# Fitting a helical minibinder to a sulfur carrier protein

A loop tyrosine was the most distinctive residue of this site on the molybdopterin synthase sulfur carrier subunit from Pirellulaceae, offering a partner both an aromatic ring and a hydroxyl. The site also took in nonpolar strand residues and the loop near the C terminus.

The target sequence: MNVRVKLFALTQDLAGTDEVSLELAAPVTIAAIRTSLAEAVPALRPILSSCAFAVDNEYATNATEITGPAEIACLPPVSGG

The starting minibinder, 80 residues long: SPLALPYEELAEFVEQLIRNIPKSDLATVKVRLNIAERTIEKGVREVEENPEDEELRRAVDLLIELFEEAQIALEAVEAQ

This is the structural model for those sequences.
Amino acid sequence: MNVRVKLFALTQDLAGTDEVSLELAAPVTIAAIRTSLAEAVPALRPILSSCAFAVDNEYATNATEITGPAEIACLPPVSGG
Amino acid sequence: SPLALPYEELAEFVEQLIRNIPKSDLATVKVRLNIAERTIEKGVREVEENPEDEELRRAVDLLIELFEEAQIALEAVEAQ
Repeated sequence: MNVRVKLFALTQDLAGTDEVSLELAAPVTIAAIRTSLAEAVPALRPILSSCAFAVDNEYATNATEITGPAEIACLPPVSGG
Repeated sequence: SPLALPYEELAEFVEQLIRNIPKSDLATVKVRLNIAERTIEKGVREVEENPEDEELRRAVDLLIELFEEAQIALEAVEAQ
């Protein structure tokens, strides 16, 4: 499954892009996306555990599954700025 | 209740947000609050569909209260 992750603010700055495409094997969870994103963009690795994720503009937990087309956002920590 | 967990987790993040608004990038705060608002809309529907789930109702009610507090804190900073 191919997923696209939108990046914002600090995550956009560190990655040098506003979007990252990832290829993942089912089942696709936010936890798996977090891991794959760290591998694809090593610059994000130090902050990814503190990033929040949203799916279709709704807050997502690590256990949230991606079962079809969705907008996925990775938001940097607010205290990290 | 497994239905309550996302709302309990988000409530913790909104509580942290409230404490850090003075030190935070306001555009990032607004994006996070927009996502919280939409998640609350989903939570209200889930409470309506599961009226017997008191843990879910409490988690969503708390999240709403914290969201309103965060909005007030943001407005106070923007008014300066």

Every structure here was computed rather than measured, as was every verdict on whether a mutation strengthened, weakened or maintained binding. Each candidate was made from the best design so far, called the template, and compared with it.

In the starting model the tyrosine, target Y59, lay against L10 and F13 of the binder's first helix and I35 and T39 of its second. Binder L17, S24 and R32 met the target's C-terminal loop around V78, and binder K42 formed a salt bridge with target E58.

## P6→W

The first candidate carried P6→W, and its predicted binding fell relative to the template. The proline, early in helix 1, had rested against target T61. With tryptophan there, the binder could not be placed reliably, so there were no new contacts to read. An indole may simply have been too bulky for that spot.

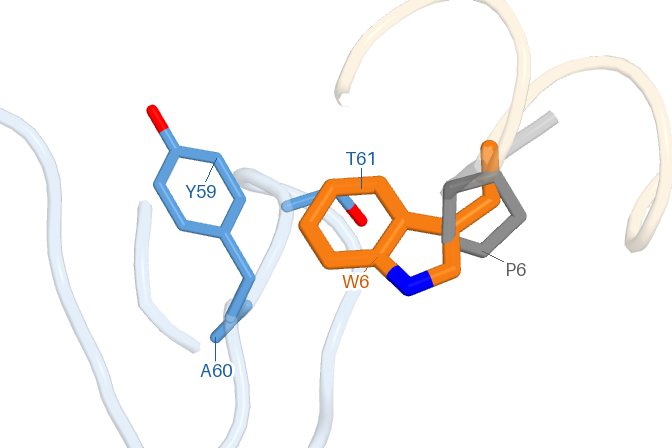
P6→W with the variant laid onto the earlier design's pose, showing the old side chain in gray, the new one in orange, and target Y59, A60 and T61 in blue. The close-ups each come from a single predicted structure, whose polar contacts are dashed; the description keeps to bonds found in a majority of the models.

## P6→V and R45→E

The variant combining P6→V and R45→E was predicted to leave the binder less able to bind the target. It replaced the proline on target T61 and reversed the charge of a helix 2 residue that had grazed target E58. No trustworthy pose emerged. Loss of the proline's shape or repulsion between glutamates could have contributed, but the effects could not be separated. The starting design remained the template.

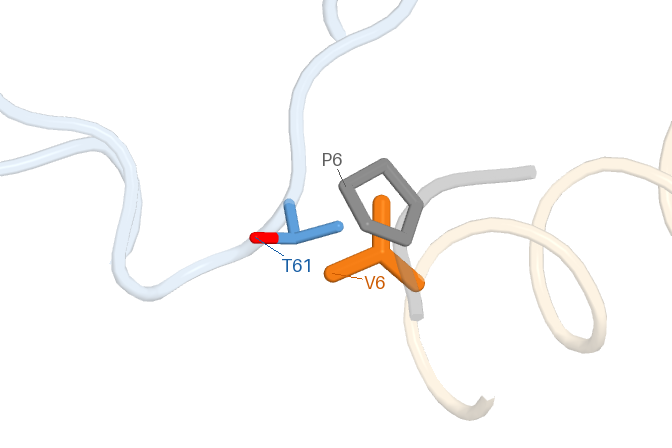
P6→V on the binder, beside target T61.

## F13→Y and E48→R

With F13→Y and E48→R, the binder was expected to bind the target far more avidly. In helix 1, F13 had leaned on target Y59. The new tyrosine kept that contact, hydrogen-bonded to Y59, and also packed against target A52 and V78. The backbone of binder R32 gained a hydrogen bond to target Y59 as well.

Tyrosine plausibly suited this partly polar surface because it added a hydrogen-bonding group without giving up the ring. Binder position 48, in helix 2, made no lasting contact as either residue. The contacts therefore pointed to Y13, although neither mutation was tested alone. Both entered the template.

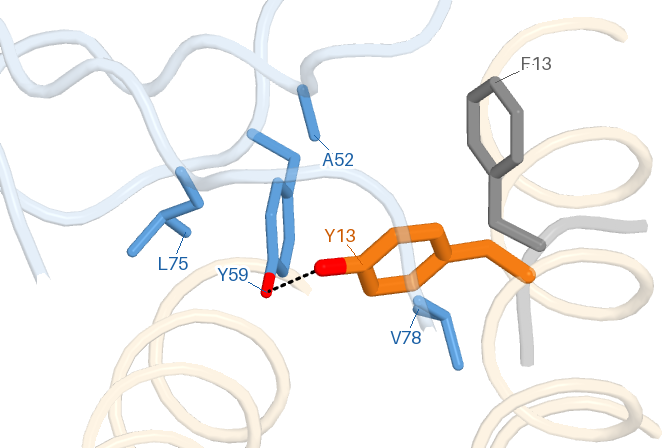
F13→Y on the binder, with target A52, Y59, L75 and V78.

## E9→A

For E9→A, computed binding stayed about level with the template. This helix 1 glutamate had only brushed target T61, and the alanine made no persistent contact. The side chain apparently contributed little in this template, which was kept as it was.

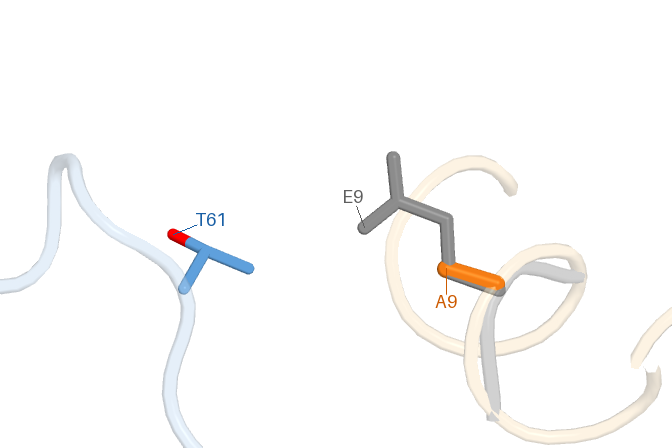
E9→A on the binder, near target T61.

## Y13→K

The Y13→K variant was modelled as far less able to bind the target. Lysine kept none of the tyrosine's contacts with target A52, Y59 and V78. Elsewhere, binder P6 came off target T61, binder N20 came off target V78, and the backbone of binder R32 lost its bond to target Y59.

Binder V31 did reach target L75, and binder R38 found target E58 and the D56 backbone, but these did not compensate. A flexible, charged chain was probably a poor substitute for a ring among nonpolar groups. Y13 stayed.

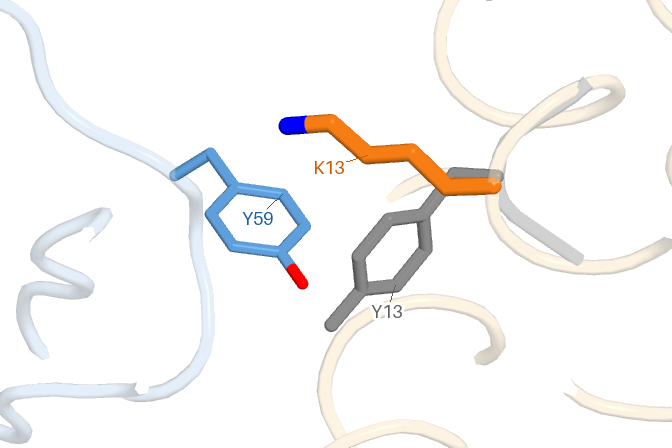
Y13→K beside target Y59, with the old binder laid onto the new pose.

## N20→L

With N20→L, the prediction was for much less avid binding. This helix 1 asparagine had lain against target V78 and S79 and hydrogen-bonded to the S79 backbone. Leucine is similar in size but cannot make that bond with its side chain. The candidate had no dependable pose, so the need for a polar partner to the loop remained an inference. It was discarded.

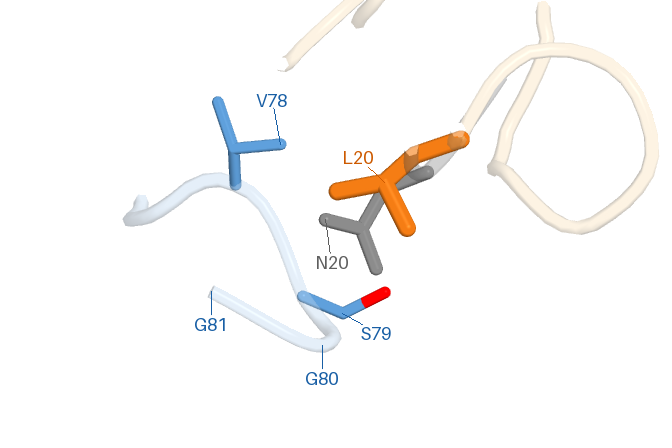
N20→L on the binder, with target V78, S79, G80 and G81.

## A36→F

Next came A36→F, and predicted binding deteriorated sharply against the template. The helix 2 alanine had made only glancing contact with target Y59, and the mutant could not be docked with any certainty. Light contact need not mean spare room: a phenyl ring may have crowded that tyrosine or the binder's own helices. The alanine was retained.

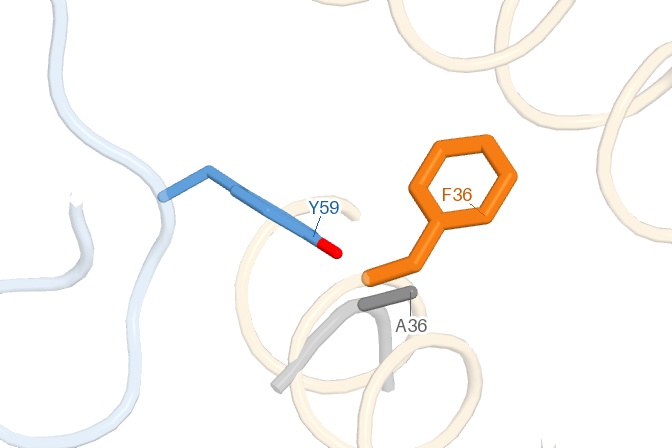
A36→F on the binder, next to target Y59.

## Q16→V

The Q16→V variant was predicted to leave the binder about as able to bind as before. Glutamine and valine both packed against target V78 from helix 1. Making that contact more hydrophobic brought no evident benefit, and the template did not change.

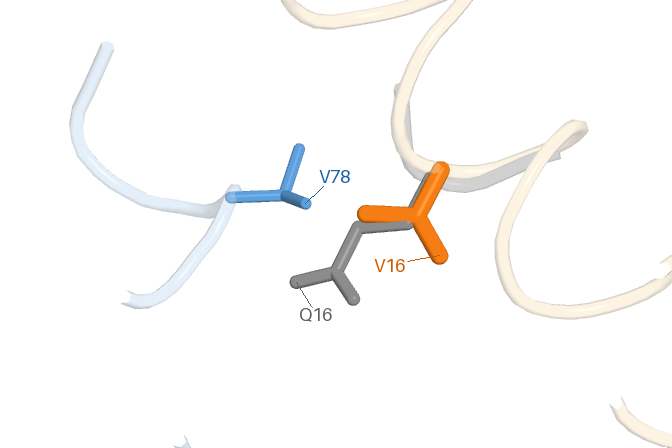
Q16→V on the binder, with target V78.

## Q16→R

With Q16→R, the binder was expected to hold the target more avidly. Yet the arginine only skimmed target V78, where the glutamine had packed, so the contacts did not explain the gain. Longer-range electrostatics or helix stability might have played a part. R16 was carried forward.

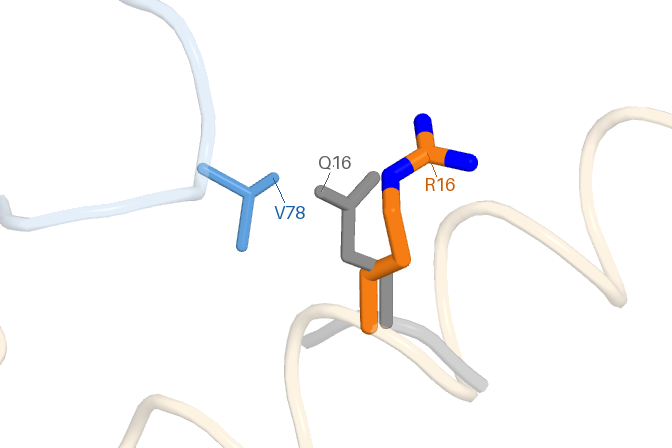
Q16→R on the binder, with target V78.

## R38→E

For R38→E, computed binding dropped far below that of the new template. The helix 2 arginine had rested on target N57, and the glutamate candidate found no convincing pose. Target N57 sits between the acidic D56 and E58, so a negative charge there was probably repelled. R38 stayed.

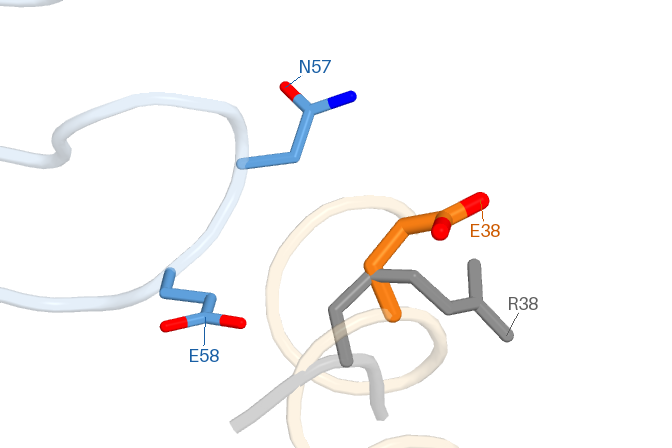
R38→E on the binder, with target N57 and E58.

## S24→L and T39→S

The variant pairing S24→L with T39→S was modelled as much less able to bind. Binder S24, in a loop, had no stable contact in this template, and leucine scarcely reached target V78. In helix 2, serine preserved the threonine's hydrogen bond to the target Y59 backbone but lost its packing on that residue.

Target Y59 also lost its contacts with binder Y13 and the R32 backbone, while picking up binder E9. Binder R32 newly touched target L75. The threonine methyl may have helped to seat Y59, though the leucine's share was unknown. Neither mutation was kept.

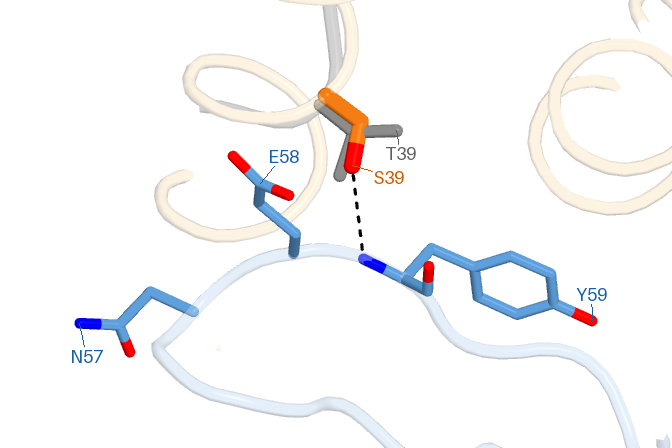
T39→S on the binder, with target N57, E58 and Y59.

## R32→I

With R32→I, the binder was predicted to bind more avidly. This helix 2 arginine had hydrogen-bonded to the backbone of target P76 and P77, packed on V78, and bonded to Y59 through its own backbone. Isoleucine gave all that up and settled against target L75, on a strand.

The partners of target Y59 changed too. Binder Y13 and I35 left it, binder P6 and E9 packed against it, and E9 took over from Y13 in hydrogen-bonding to it. A compact hydrophobic contact may have been worth more than polar bonds that required ordering and desolvating an arginine, although the rearrangement could also have contributed. This candidate became the template.

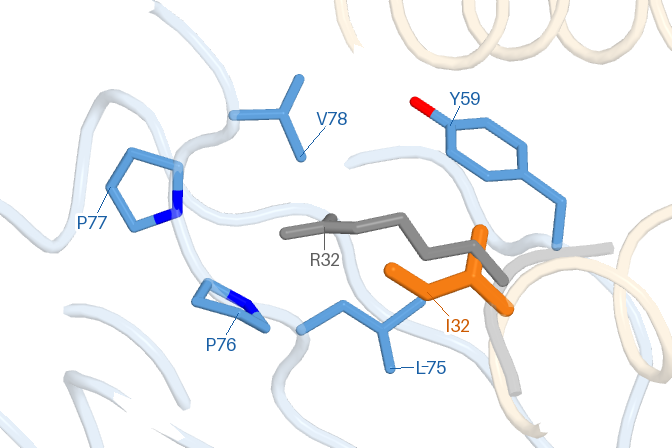
R32→I on the binder, with target Y59, L75, P76, P77 and V78.

## Y13→R

After Y13→R, predicted binding fell steeply relative to the template. By now the tyrosine packed on target A52 and V78 and hydrogen-bonded to the P76 backbone. Arginine kept A52 but bonded to the backbone of target S50 and C51 instead.

Binder R16 lost the packing it had by then on target V78, and binder T28 left target F8 and A9. New contacts from binder N20 to target S79 and binder I35 to target Y59 did not make up for this. As with lysine, the result suggested a need for the ring, and Y13 was retained.

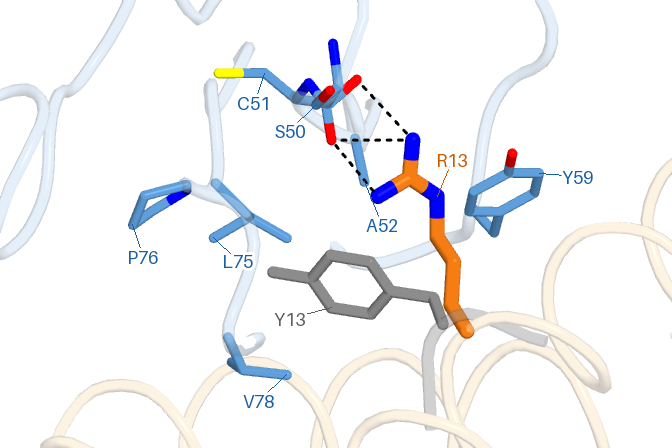
Y13→R on the binder, with target S50, C51, A52, Y59, L75, P76 and V78.

## I32→W

The I32→W variant was computed to leave the binder far less able to bind. Tryptophan kept target L75 and extended to A52 and V78. Meanwhile binder Y13 swapped its backbone partner from target P76 to S50 and, with binder I35, returned to target Y59. Binder T28 lost target F8 and P76.

The indole seemed to intrude on the surface that Y13 used, gaining contacts at its neighbours' expense. The template kept I32.

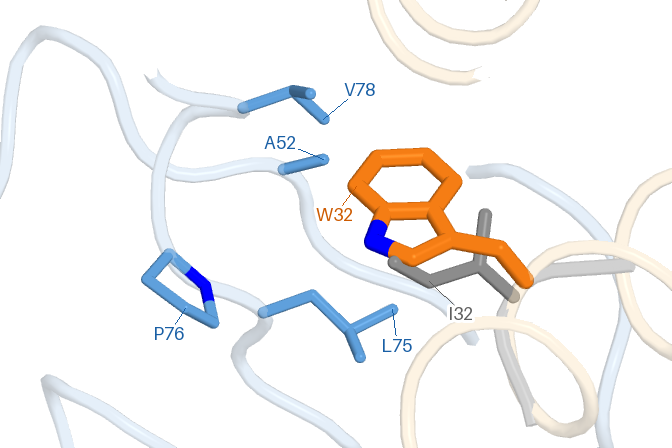
I32→W on the binder, with target A52, L75, P76 and V78.

## L10→M and T28→F

With L10→M and T28→F, the binder was expected to bind less avidly. Methionine in helix 1 still met target Y59, and phenylalanine in helix 2 met target F8, A9 and P76, just as threonine had. Binder Y13 gained target L75, while binder P6 lost target Y59. These modest shifts did not clearly explain the decline or assign it to either mutation. Both were dropped.

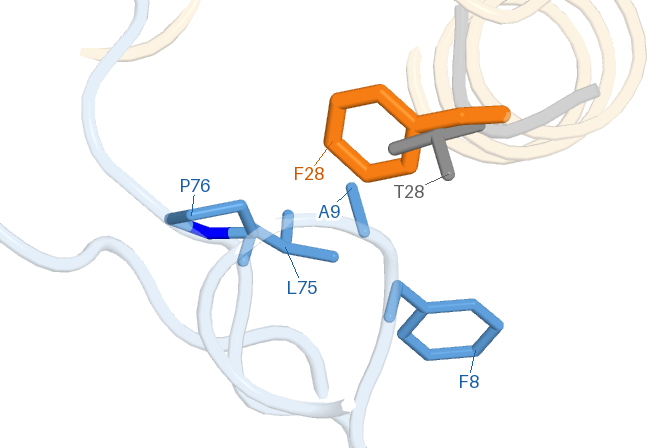
T28→F on the binder, with target F8, A9, L75 and P76.

## E9→V

For E9→V, modelled binding weakened relative to the template. Valine still packed on target Y59 but could not reproduce the glutamate's hydrogen bond to it. Alanine had been tolerated here earlier, when that bond was absent, so the glutamate probably became useful only after the interface rearranged. E9 stayed.

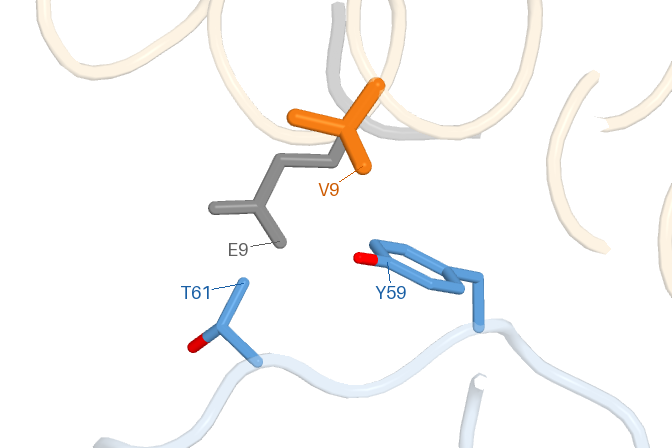
E9→V on the binder, with target Y59 and T61.

## The design with F13→Y, Q16→R, R32→I and E48→R

The best design was the template established by R32→I, which also carried F13→Y, Q16→R and E48→R. Its predicted binding was far better than that of the start, and its interface was modelled with confidence.

Its sequence: SPLALPYEELAEYVERLIRNIPKSDLATVKVILNIAERTIEKGVREVRENPEDEELRRAVDLLIELFEEAQIALEAVEAQ

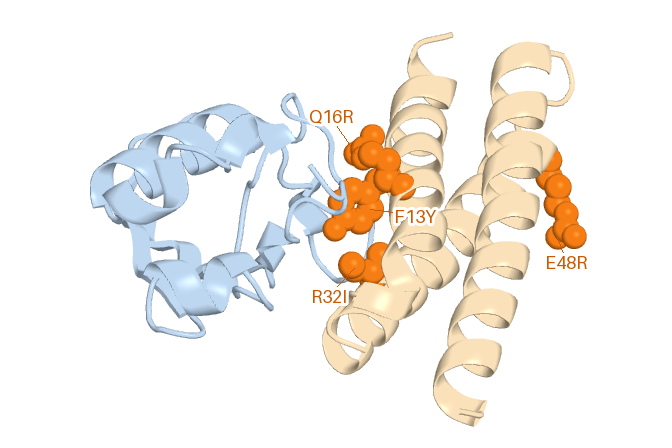
The whole final complex, with the target in pale blue, the binder in pale orange, and the side chains that differ from the start as orange spheres.

## What the target wanted from a binder

On helix 1, the predictions favored tyrosine at binder position 13, packed against target A52 and V78 and hydrogen-bonded to the P76 backbone. Binder R16, L17 and N20 gathered around target V78, with the asparagine supplying a polar partner for the loop backbone. Binder P6, E9 and L10 covered target Y59, where a hydrogen-bonding glutamate was preferred to valine.

On helix 2, they favored a medium-sized aliphatic residue at position 32, which joined binder I35 on target L75. The best design also kept a small alanine at 36, a positive arginine at 38 beside the target's acidic loop, and a threonine at 39 that both bonded to and packed on target Y59. Binder T28 and V31 covered target F8.

The predictions argued against long cationic chains at binder position 13, leucine at 20, an acid at 38, and large aromatics at 6, 32 or 36. Serine at 39 and phenylalanine at 28 were suspect too, though each was tried only alongside another mutation. Overall, the models favored side chains that fitted their patch and left their neighbours' useful contacts room to form, over those that merely reached more of the target.